# Mutating a nanobody against an AsnC family transcriptional regulator

The target is an AsnC family transcriptional regulator from Sphingomonadaceae, possibly a single domain of it: MMQRFFIFVQAATGKASELGVAIAKSRISYIKDISSISGKWDLLLRVEIDGRRDVSQDVISQLFRFPNIVKTKTVVAYAVYDPADYTLEDDFD

The starting nanobody, numbered sequentially along its chain like the target: QVQLQESGGGLVQAGESLRLSCAASGGTSSIYRMGWFRQAPGKEREFVASISVSKGTPYAMDFVKGRFTISRDNSKNTLYLQMNSLKPEDTAVYYCAAIRYIDDNGGTINQAYWGQGTQVTVSS

Co-folded model of the target and the binder:
């Protein structure tokens, strides 16, 4: 039903914090959180959207309305493994 | 490398029209979306309008909706912005932009390319 994507964002030089704030203030409903990250990429966006929509085309076109986005890489997240959802079993039936 | 060249800017009176052009060259087959941004003196660069290359579907911001029309000539790889009913607040440098799509084995990369801009000045 819902699809999850992670979008790595490269900001214009020196603009990563400003960009992160601008995206957060835009209140784009499918952007669930925004993290500043180390390495080649500046921001990591967790995106969740209805699987019946053309998510990568709609999301990418909306993101590039921010002029400080230089480049993105989009990856699909197929599953979420939350340790709180699992218990250890002591016997095996 | 994608290259973008704007033209068609100039000085006009309020209420008049201008048509901006943006010629794209170099690797243009990978461009999936093109658009216009503008930057007024002392302001941040802002998005104006964009168009899907494959579908031709336009989108424009509310502040220009009904006055500006974005279009593209696929045979010439040229983007247009028809600007009607110009107001002094439309005075800005207008930038052409393109988004290139690149298949990456572990995901999808999109990259922005920019022209150098063309000045539009609307006097009252």
């Amino acid at each position: 039903m819902m699809q999850r994507f992670f979008i790595f964002v490269q900001a214009a030089t020196g603009k990563a914090s400003e960009l992160g704030v601008a995206i957060a203030k835009s209140r784009i409903s499918y952007i669930k959180d925004i993290s500043s990250i180390s390495g080649k990429w500046d921001l990591l966006l967790r995106v969740e959207i209805d699987g019946r929509r053309d998510v990568s085309q709609d999301v990418i076109s909306q993101l590039f309305r921010f002029p400080n986005i230089v480049k993105t890489k989009t990856v699909v997240a197929y599953a979420v493994y939350d340790p709180a959802d699992y218990t250890l079993e002591d016997d095996f039936d | 490398q994608v290259q973008l060249q704007e033209s068609g800017g100039g000085l006009v009176q309020a209420g008049e029209s201008l048509r901006l052009s943006c010629a794209a060259s170099g690797g243009t087959s990978s461009i999936y979306r093109m658009g216009w941004f503008r930057q007024a003196p002392g302001k941040e660069r802002e998005f104006v309008a964009s168009i899907s290359v494959s579908k031709g579907t336009p989108y424009a911001m509310d502040f220009v909706k009904g006055r500006f029309t974005i279009s593209r000539d696929n045979s010439k790889n040229t983007l247009y912005l028809q600007m009607n009913s110009l107001k002094p607040e439309d005075t800005a440098v207008y930038y052409c932009a393109a988004i290139r799509y690149i298949d990456d084995n572990g995901g999808t990369i999109n990259q922005a390319y920019w022209g150098q801009g063309t000045q539009v000045t609307v006097s009252s």

Everything said here about structures and binding comes from computational prediction rather than measurement.

## Round 1: T108I

T108I, in the nanobody's CDR3, leaves predicted affinity essentially unchanged. Threonine and isoleucine both make a backbone-to-backbone hydrogen bond with T74, on a target strand. That bond needs no particular side chain, which probably explains the tolerance. The starting design remains the baseline.

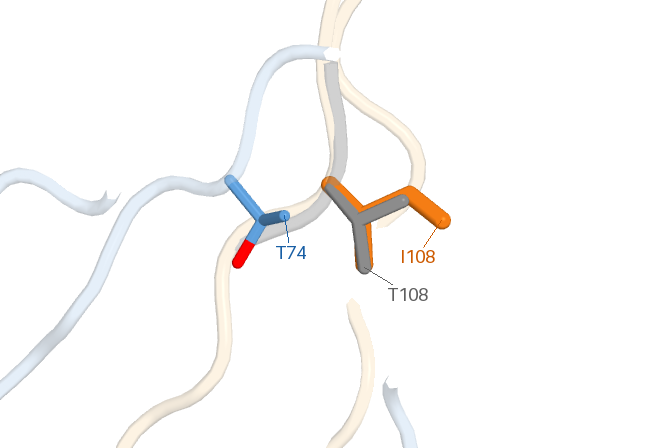
T108I beside target T74, with the old side chain in gray, the new one in orange and target residues in blue. Each close-up shows one of several predicted models, with close polar atoms joined by dashes; some don't hold up in repeat predictions, and the text doesn't count them.

## Round 2: I109Y

With I109Y in CDR3, predicted affinity decreases. Isoleucine rests against target K71 and K73, whose long side chains offer a partly nonpolar surface. Tyrosine keeps that packing and reaches target W41, while nanobody R33 gains a hydrogen bond to target S61. The added contacts don't explain the decline, though a bulky ring may fit less comfortably here. I109 stays.

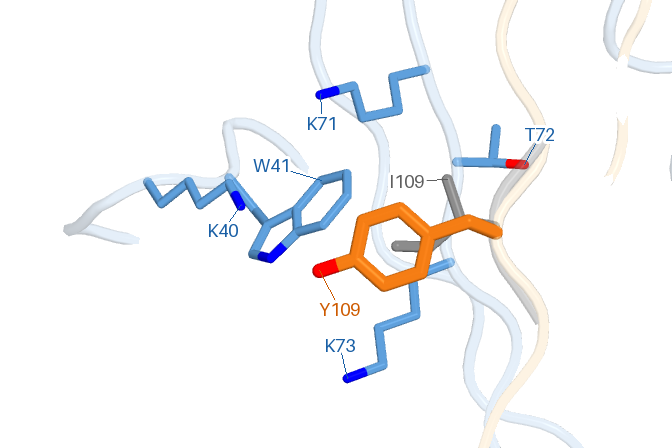
I109Y with target K40, W41 and K71 to K73.

## Round 3: D104G and A112G

Together, the CDR3 mutations D104G and A112G are expected to reduce affinity. G104 loses the salt bridge to target K73. G112 keeps its backbone bond to target V70 but no longer packs against target F64. Nanobody N110 also leaves F64, although Y32 and R33 gain contacts on the target helix that carries it.

Lost contacts and glycine's flexibility could both contribute, and the two mutations can't be separated. Neither is kept.

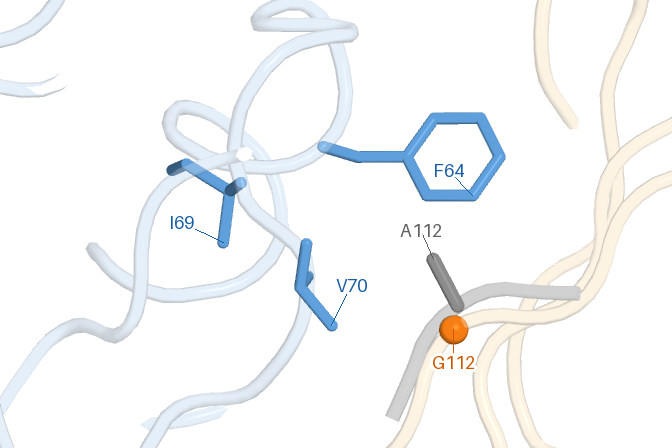
A112G with target F64, I69 and V70.

## Round 4: G107D and N110I

Predicted affinity decreases sharply when G107D and N110I enter CDR3. In the baseline, G107 only grazes target K73 to V75, while N110 lies against target I60 and F64 and forms a backbone bond with target T72. The mutant can't be placed on the target with confidence, so there are no new contacts to explain the drop. Both mutations are discarded.

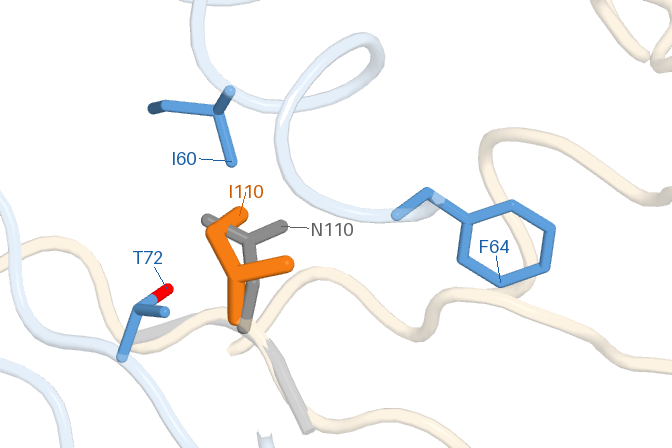
N110I with target I60, F64 and T72.

## Round 5: T108E and N110H

Pairing T108E with N110H makes no real difference to predicted affinity. E108 keeps the backbone bond to target T74. H110, like asparagine, bonds to the backbone of target T72 and sits against target I60 and F64. The pairing with the target strand survives both substitutions, and the baseline stands.

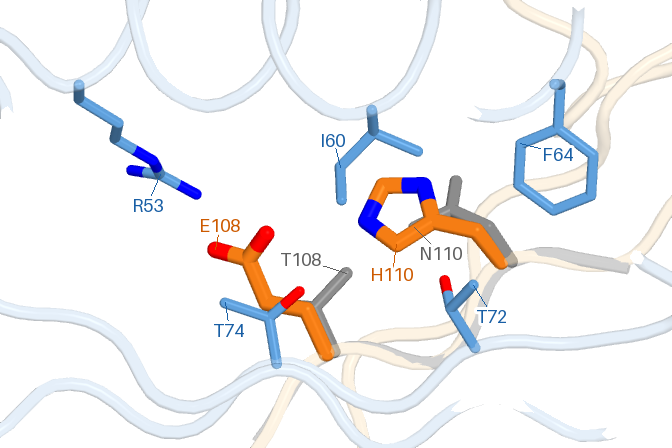
N110H and T108E with target R53, I60, F64, T72 and T74.

## Round 6: A112R

A112R is expected to enhance affinity. Alanine offers just a methyl group to target F64. Arginine retains the backbone bond to target V70, packs against that residue and hydrogen-bonds to the backbone of target F64 and F66.

Those residues lie where a helix gives way to a loop. Helix ends tend to expose carbonyl oxygens, so a long, positively charged hydrogen-bond donor plausibly suits the spot. Elsewhere, nanobody R33 and F37 gain packing on target F64 and Y32 on target I60, while N110 loses F64 and Y59 loses target R65. A112R joins the baseline.

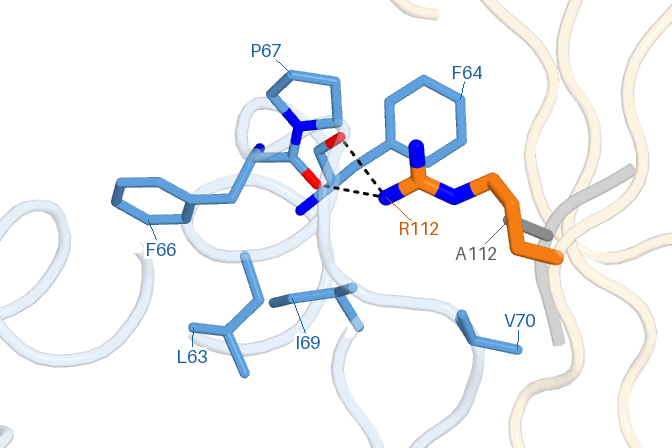
A112R with target L63, F64, F66, P67, I69 and V70.

## Round 7: Y101Q

Predicted affinity increases with Y101Q in CDR3. The tyrosine has no consistent contact with the target, whereas glutamine hydrogen-bonds to S56 on the target helix. A flexible amide may reach this small polar partner more easily than a rigid ring can. Nanobody R33 also gains a hydrogen bond to target S61, while S52 loses one to target Q57. Y101Q is carried forward alongside A112R.

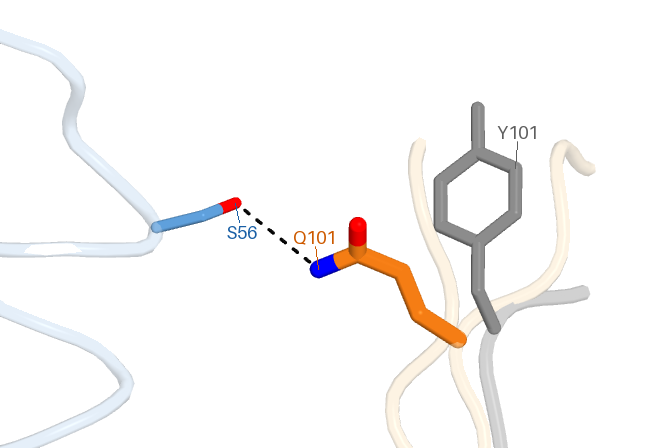
Y101Q with target S56.

## Round 8: T108N and I109W

T108N with I109W is expected to reduce affinity. N108 preserves the backbone bond to target T74. W109 touches target W41 and K73 but gives up isoleucine's contact with target K71. The salt bridge from nanobody D104 to K73 also disappears, while Y32 gains packing on target Q57.

Position 108 has tolerated other residues and tyrosine at 109 fared poorly, so the large ring is the likelier cause, though it isn't isolated here. The pair is dropped.

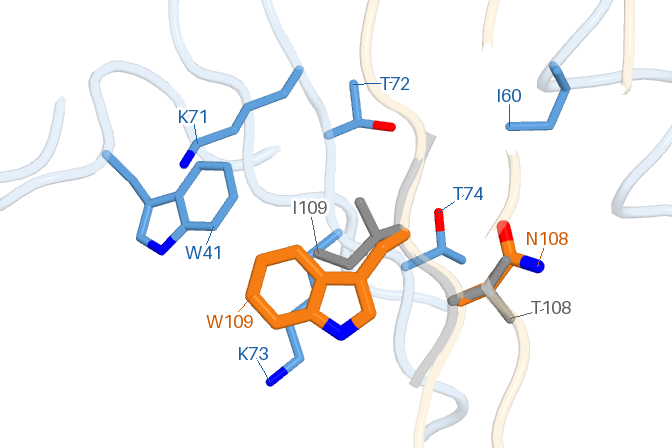
I109W and T108N with target W41, I60 and K71 to T74.

## Round 9: D104E and R112L

Combining D104E and R112L brings a large decrease in predicted affinity. Glutamate keeps the negative charge but only brushes target K73, losing the salt bridge. Leucine retains the backbone bond to target V70 and packs against target F64, but its side chain cannot replace arginine's hydrogen bonds to the F64 and F66 backbone. Nanobody A97 gains contact with F64, and R33 loses its bond to target S61.

Losing these polar interactions could account for the drop, but this round can't divide it between the mutations. The baseline holds.

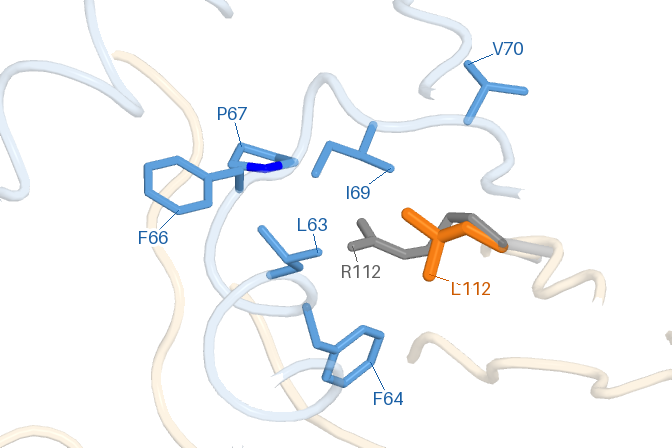
R112L with target L63, F64, F66, P67, I69 and V70.

## Round 10: Y32F and N110H

With Y32F in CDR1 and N110H in CDR3, predicted affinity increases. Y32 packs against target S56 and hydrogen-bonds to the backbone of target S56 and Q57. Phenylalanine lacks the hydroxyl and simply packs against both. H110 matches asparagine's contacts, resting on target I60 and bonding to the backbone of target T72.

The ring may settle better on the helix without its hydroxyl, but the contacts give no clear explanation, and neither mutation is tested alone. Both enter the baseline.

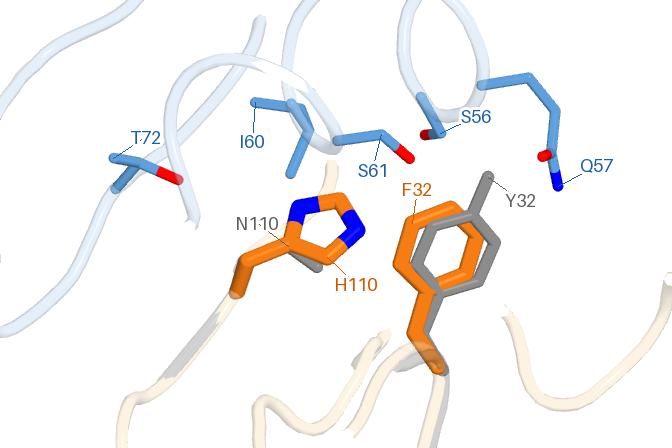
Y32F and N110H with target S56, Q57, I60, S61 and T72.

## Round 11: G107A

Predicted affinity holds steady with G107A. Where glycine skims target K73 to V75, alanine packs against K73. There seems to be room for a methyl group but little reward for it, so G107 stays.

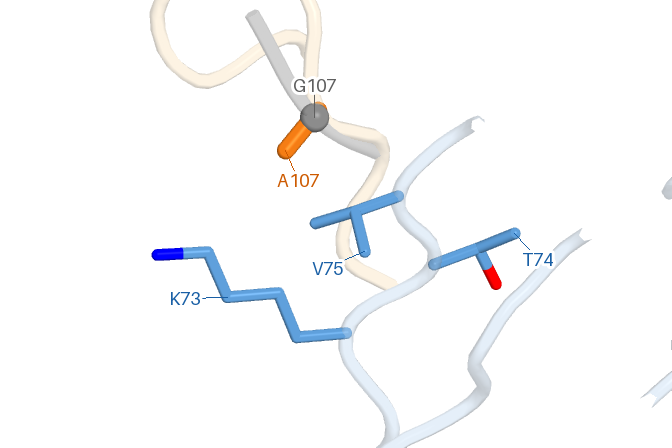
G107A with target K73, T74 and V75.

## Round 12: K55L and D104W

K55L in CDR2 and D104W in CDR3 are expected to leave affinity about where it is. Leucine makes only glancing contact with target Q57, which lysine packs against. Tryptophan loses the salt bridge to target K73 and finds no stable replacement. Both original contacts appear dispensable, but the pair offers no gain and isn't kept.

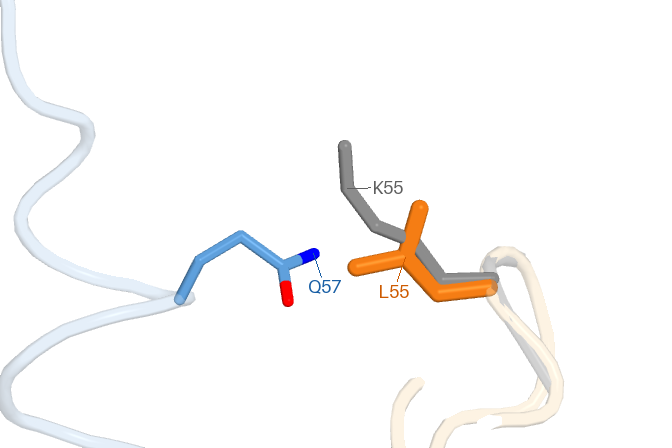
K55L with target Q57.

## Round 13: D104E

On its own, D104E has no appreciable effect on predicted affinity. The longer glutamate loses the salt bridge to target K73 and makes no lasting contact. Exposed salt bridges often contribute little because water competes for both charges, which may be the case here. This points to R112L as the main cost in round 9, although the baseline has changed since. D104 remains.

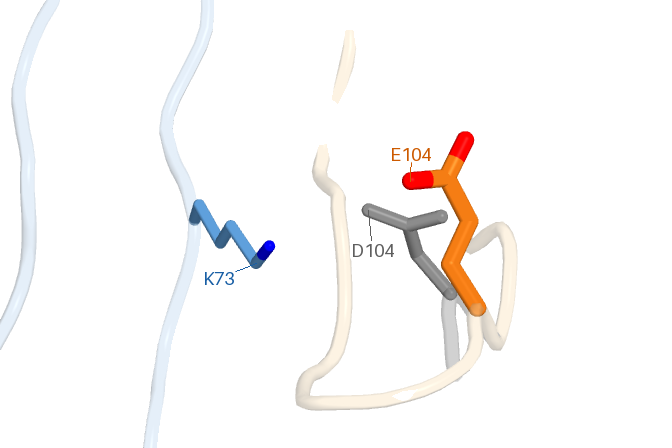
D104E with target K73.

## Round 14: M34I and D104E

Adding M34I in CDR1 together with D104E also leaves predicted affinity level. Methionine and isoleucine both sit at the fringe of target F64, and E104 again loses target K73. Position 34 usually points into a nanobody's core, where a hydrophobic swap could have little effect on the interface. Neither mutation is adopted.

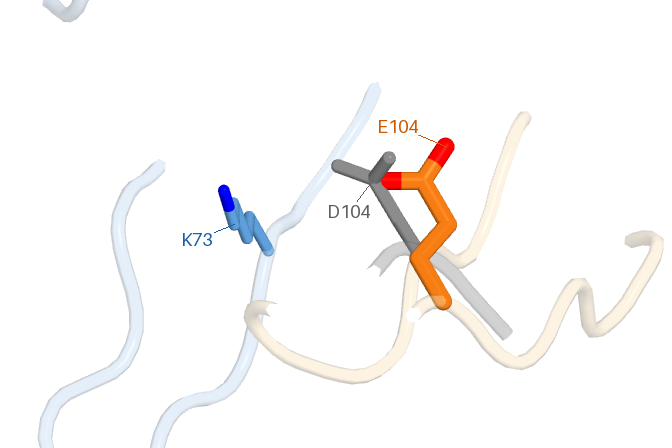
D104E with target K73.

## Round 15: S54T

S54T in CDR2 is expected to be neutral for affinity. Serine hardly reaches target Q57, while threonine hydrogen-bonds to it. The new bond may do little more than replace one with water, and the baseline keeps S54.

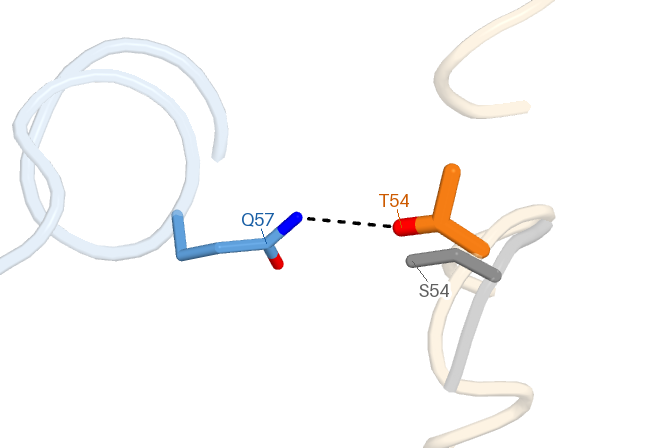
S54T with target Q57.

## Round 16: M34Y

Predicted affinity is about the same with M34Y. Tyrosine loses methionine's faint contact with target F64. Nanobody R33 and F37 also leave F64, and R33 loses its bond to target S61. Meanwhile, nanobody H110 picks up F64 and Y59 meets target R65. These shifts may offset each other, and M34 is retained.

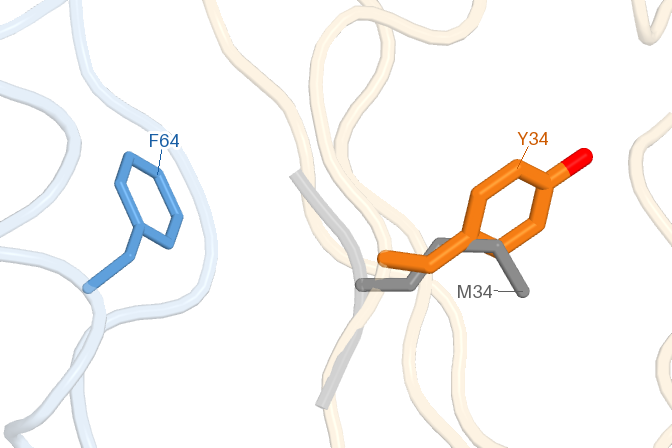
M34Y with target F64.

## Round 17: S50N

S50N in CDR2 produces no clear change in predicted affinity. Serine packs against target F64, whereas the larger asparagine only grazes target S61 and R65. Nanobody R33, F37 and F47 lose F64 as H110 gains it. R33 now hydrogen-bonds to target Q57, and nanobody Y59 packs against R65. The surface around F64 seems to allow more than one arrangement. The baseline is unchanged.

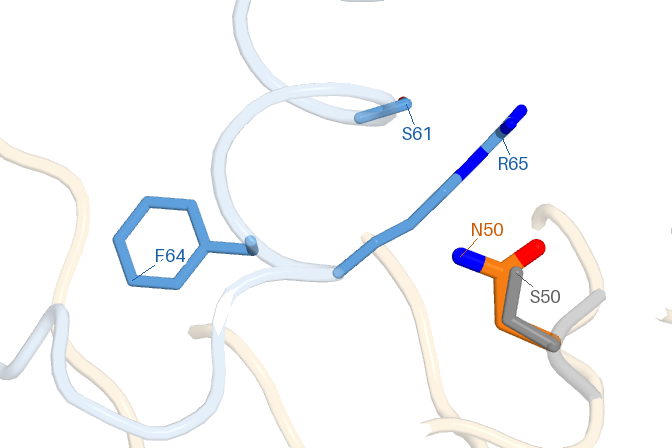
S50N with target S61, F64 and R65.

## Round 18: G107D and R112L

G107D with R112L is expected to reduce affinity. D107 packs against target K73 and forms a salt bridge with it. L112 keeps the packing on target F64 and V70 and the backbone bond to V70, but loses the hydrogen bonds to the F64 and F66 backbone. Nanobody R33, F37 and F47 lose contact with F64, while H110 gains it.

As in round 9, nonpolar packing seems a poor substitute for arginine's bonds. However, G107D also appears only in pairs that fare worse, so it may share the cost. Neither is kept.

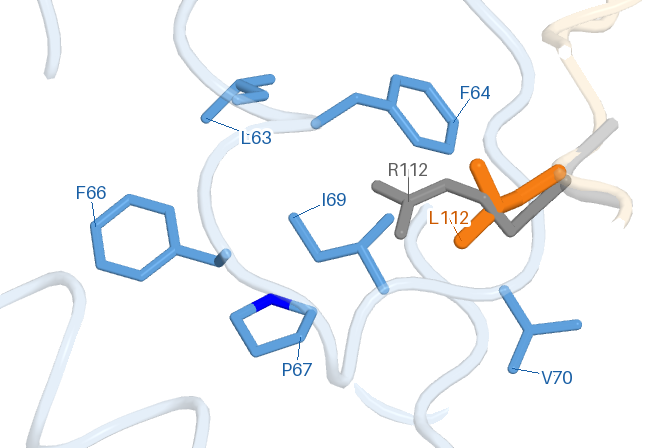
R112L with target L63, F64, F66, P67, I69 and V70.

## The final design

The best design is the baseline from round 10, carrying Y32F, Y101Q, N110H and A112R. Its predicted affinity is far higher than the starting design's, and its interface is modelled with confidence.

Its sequence: QVQLQESGGGLVQAGESLRLSCAASGGTSSIFRMGWFRQAPGKEREFVASISVSKGTPYAMDFVKGRFTISRDNSKNTLYLQMNSLKPEDTAVYYCAAIRQIDDNGGTIHQRYWGQGTQVTVSS

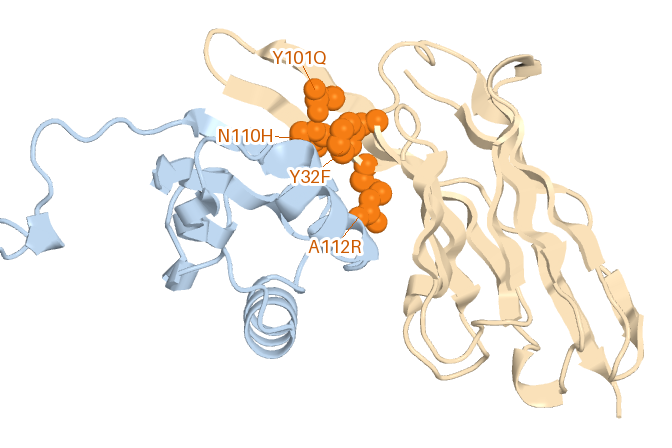
The final complex, with the target in pale blue, the nanobody in pale orange and the mutated side chains as orange spheres.

## What this target wants from a binder

The predictions favor a CDR3 that pairs with the target strand, with nanobody positions 108, 110 and 112 bonding to the backbone of target T74, T72 and V70. Position 108 accepts varied side chains. Position 109 does best with isoleucine against target K71 and K73, and 110 accommodates histidine or asparagine beside target I60. At 112, the preference is arginine, which reaches the backbone of target F64 and F66.

Along the target helix, the models favor glutamine at nanobody position 101 for target S56. F32, gained together with H110, packs against target S56 and Q57. Target F64 is surrounded by nanobody R33, F37, F47, S50, I99 and R112, while framework F37, R45 and W114 cover target P67. These framework residues are never mutated, so their individual value is unknown.

The predictions argue against large aromatics at nanobody position 109 and, from paired mutations only, against glycine or leucine at 112, aspartate at 107 and isoleucine at 110. The salt bridge to target K73 and an extra hydrogen bond to target Q57 are expected to add little affinity.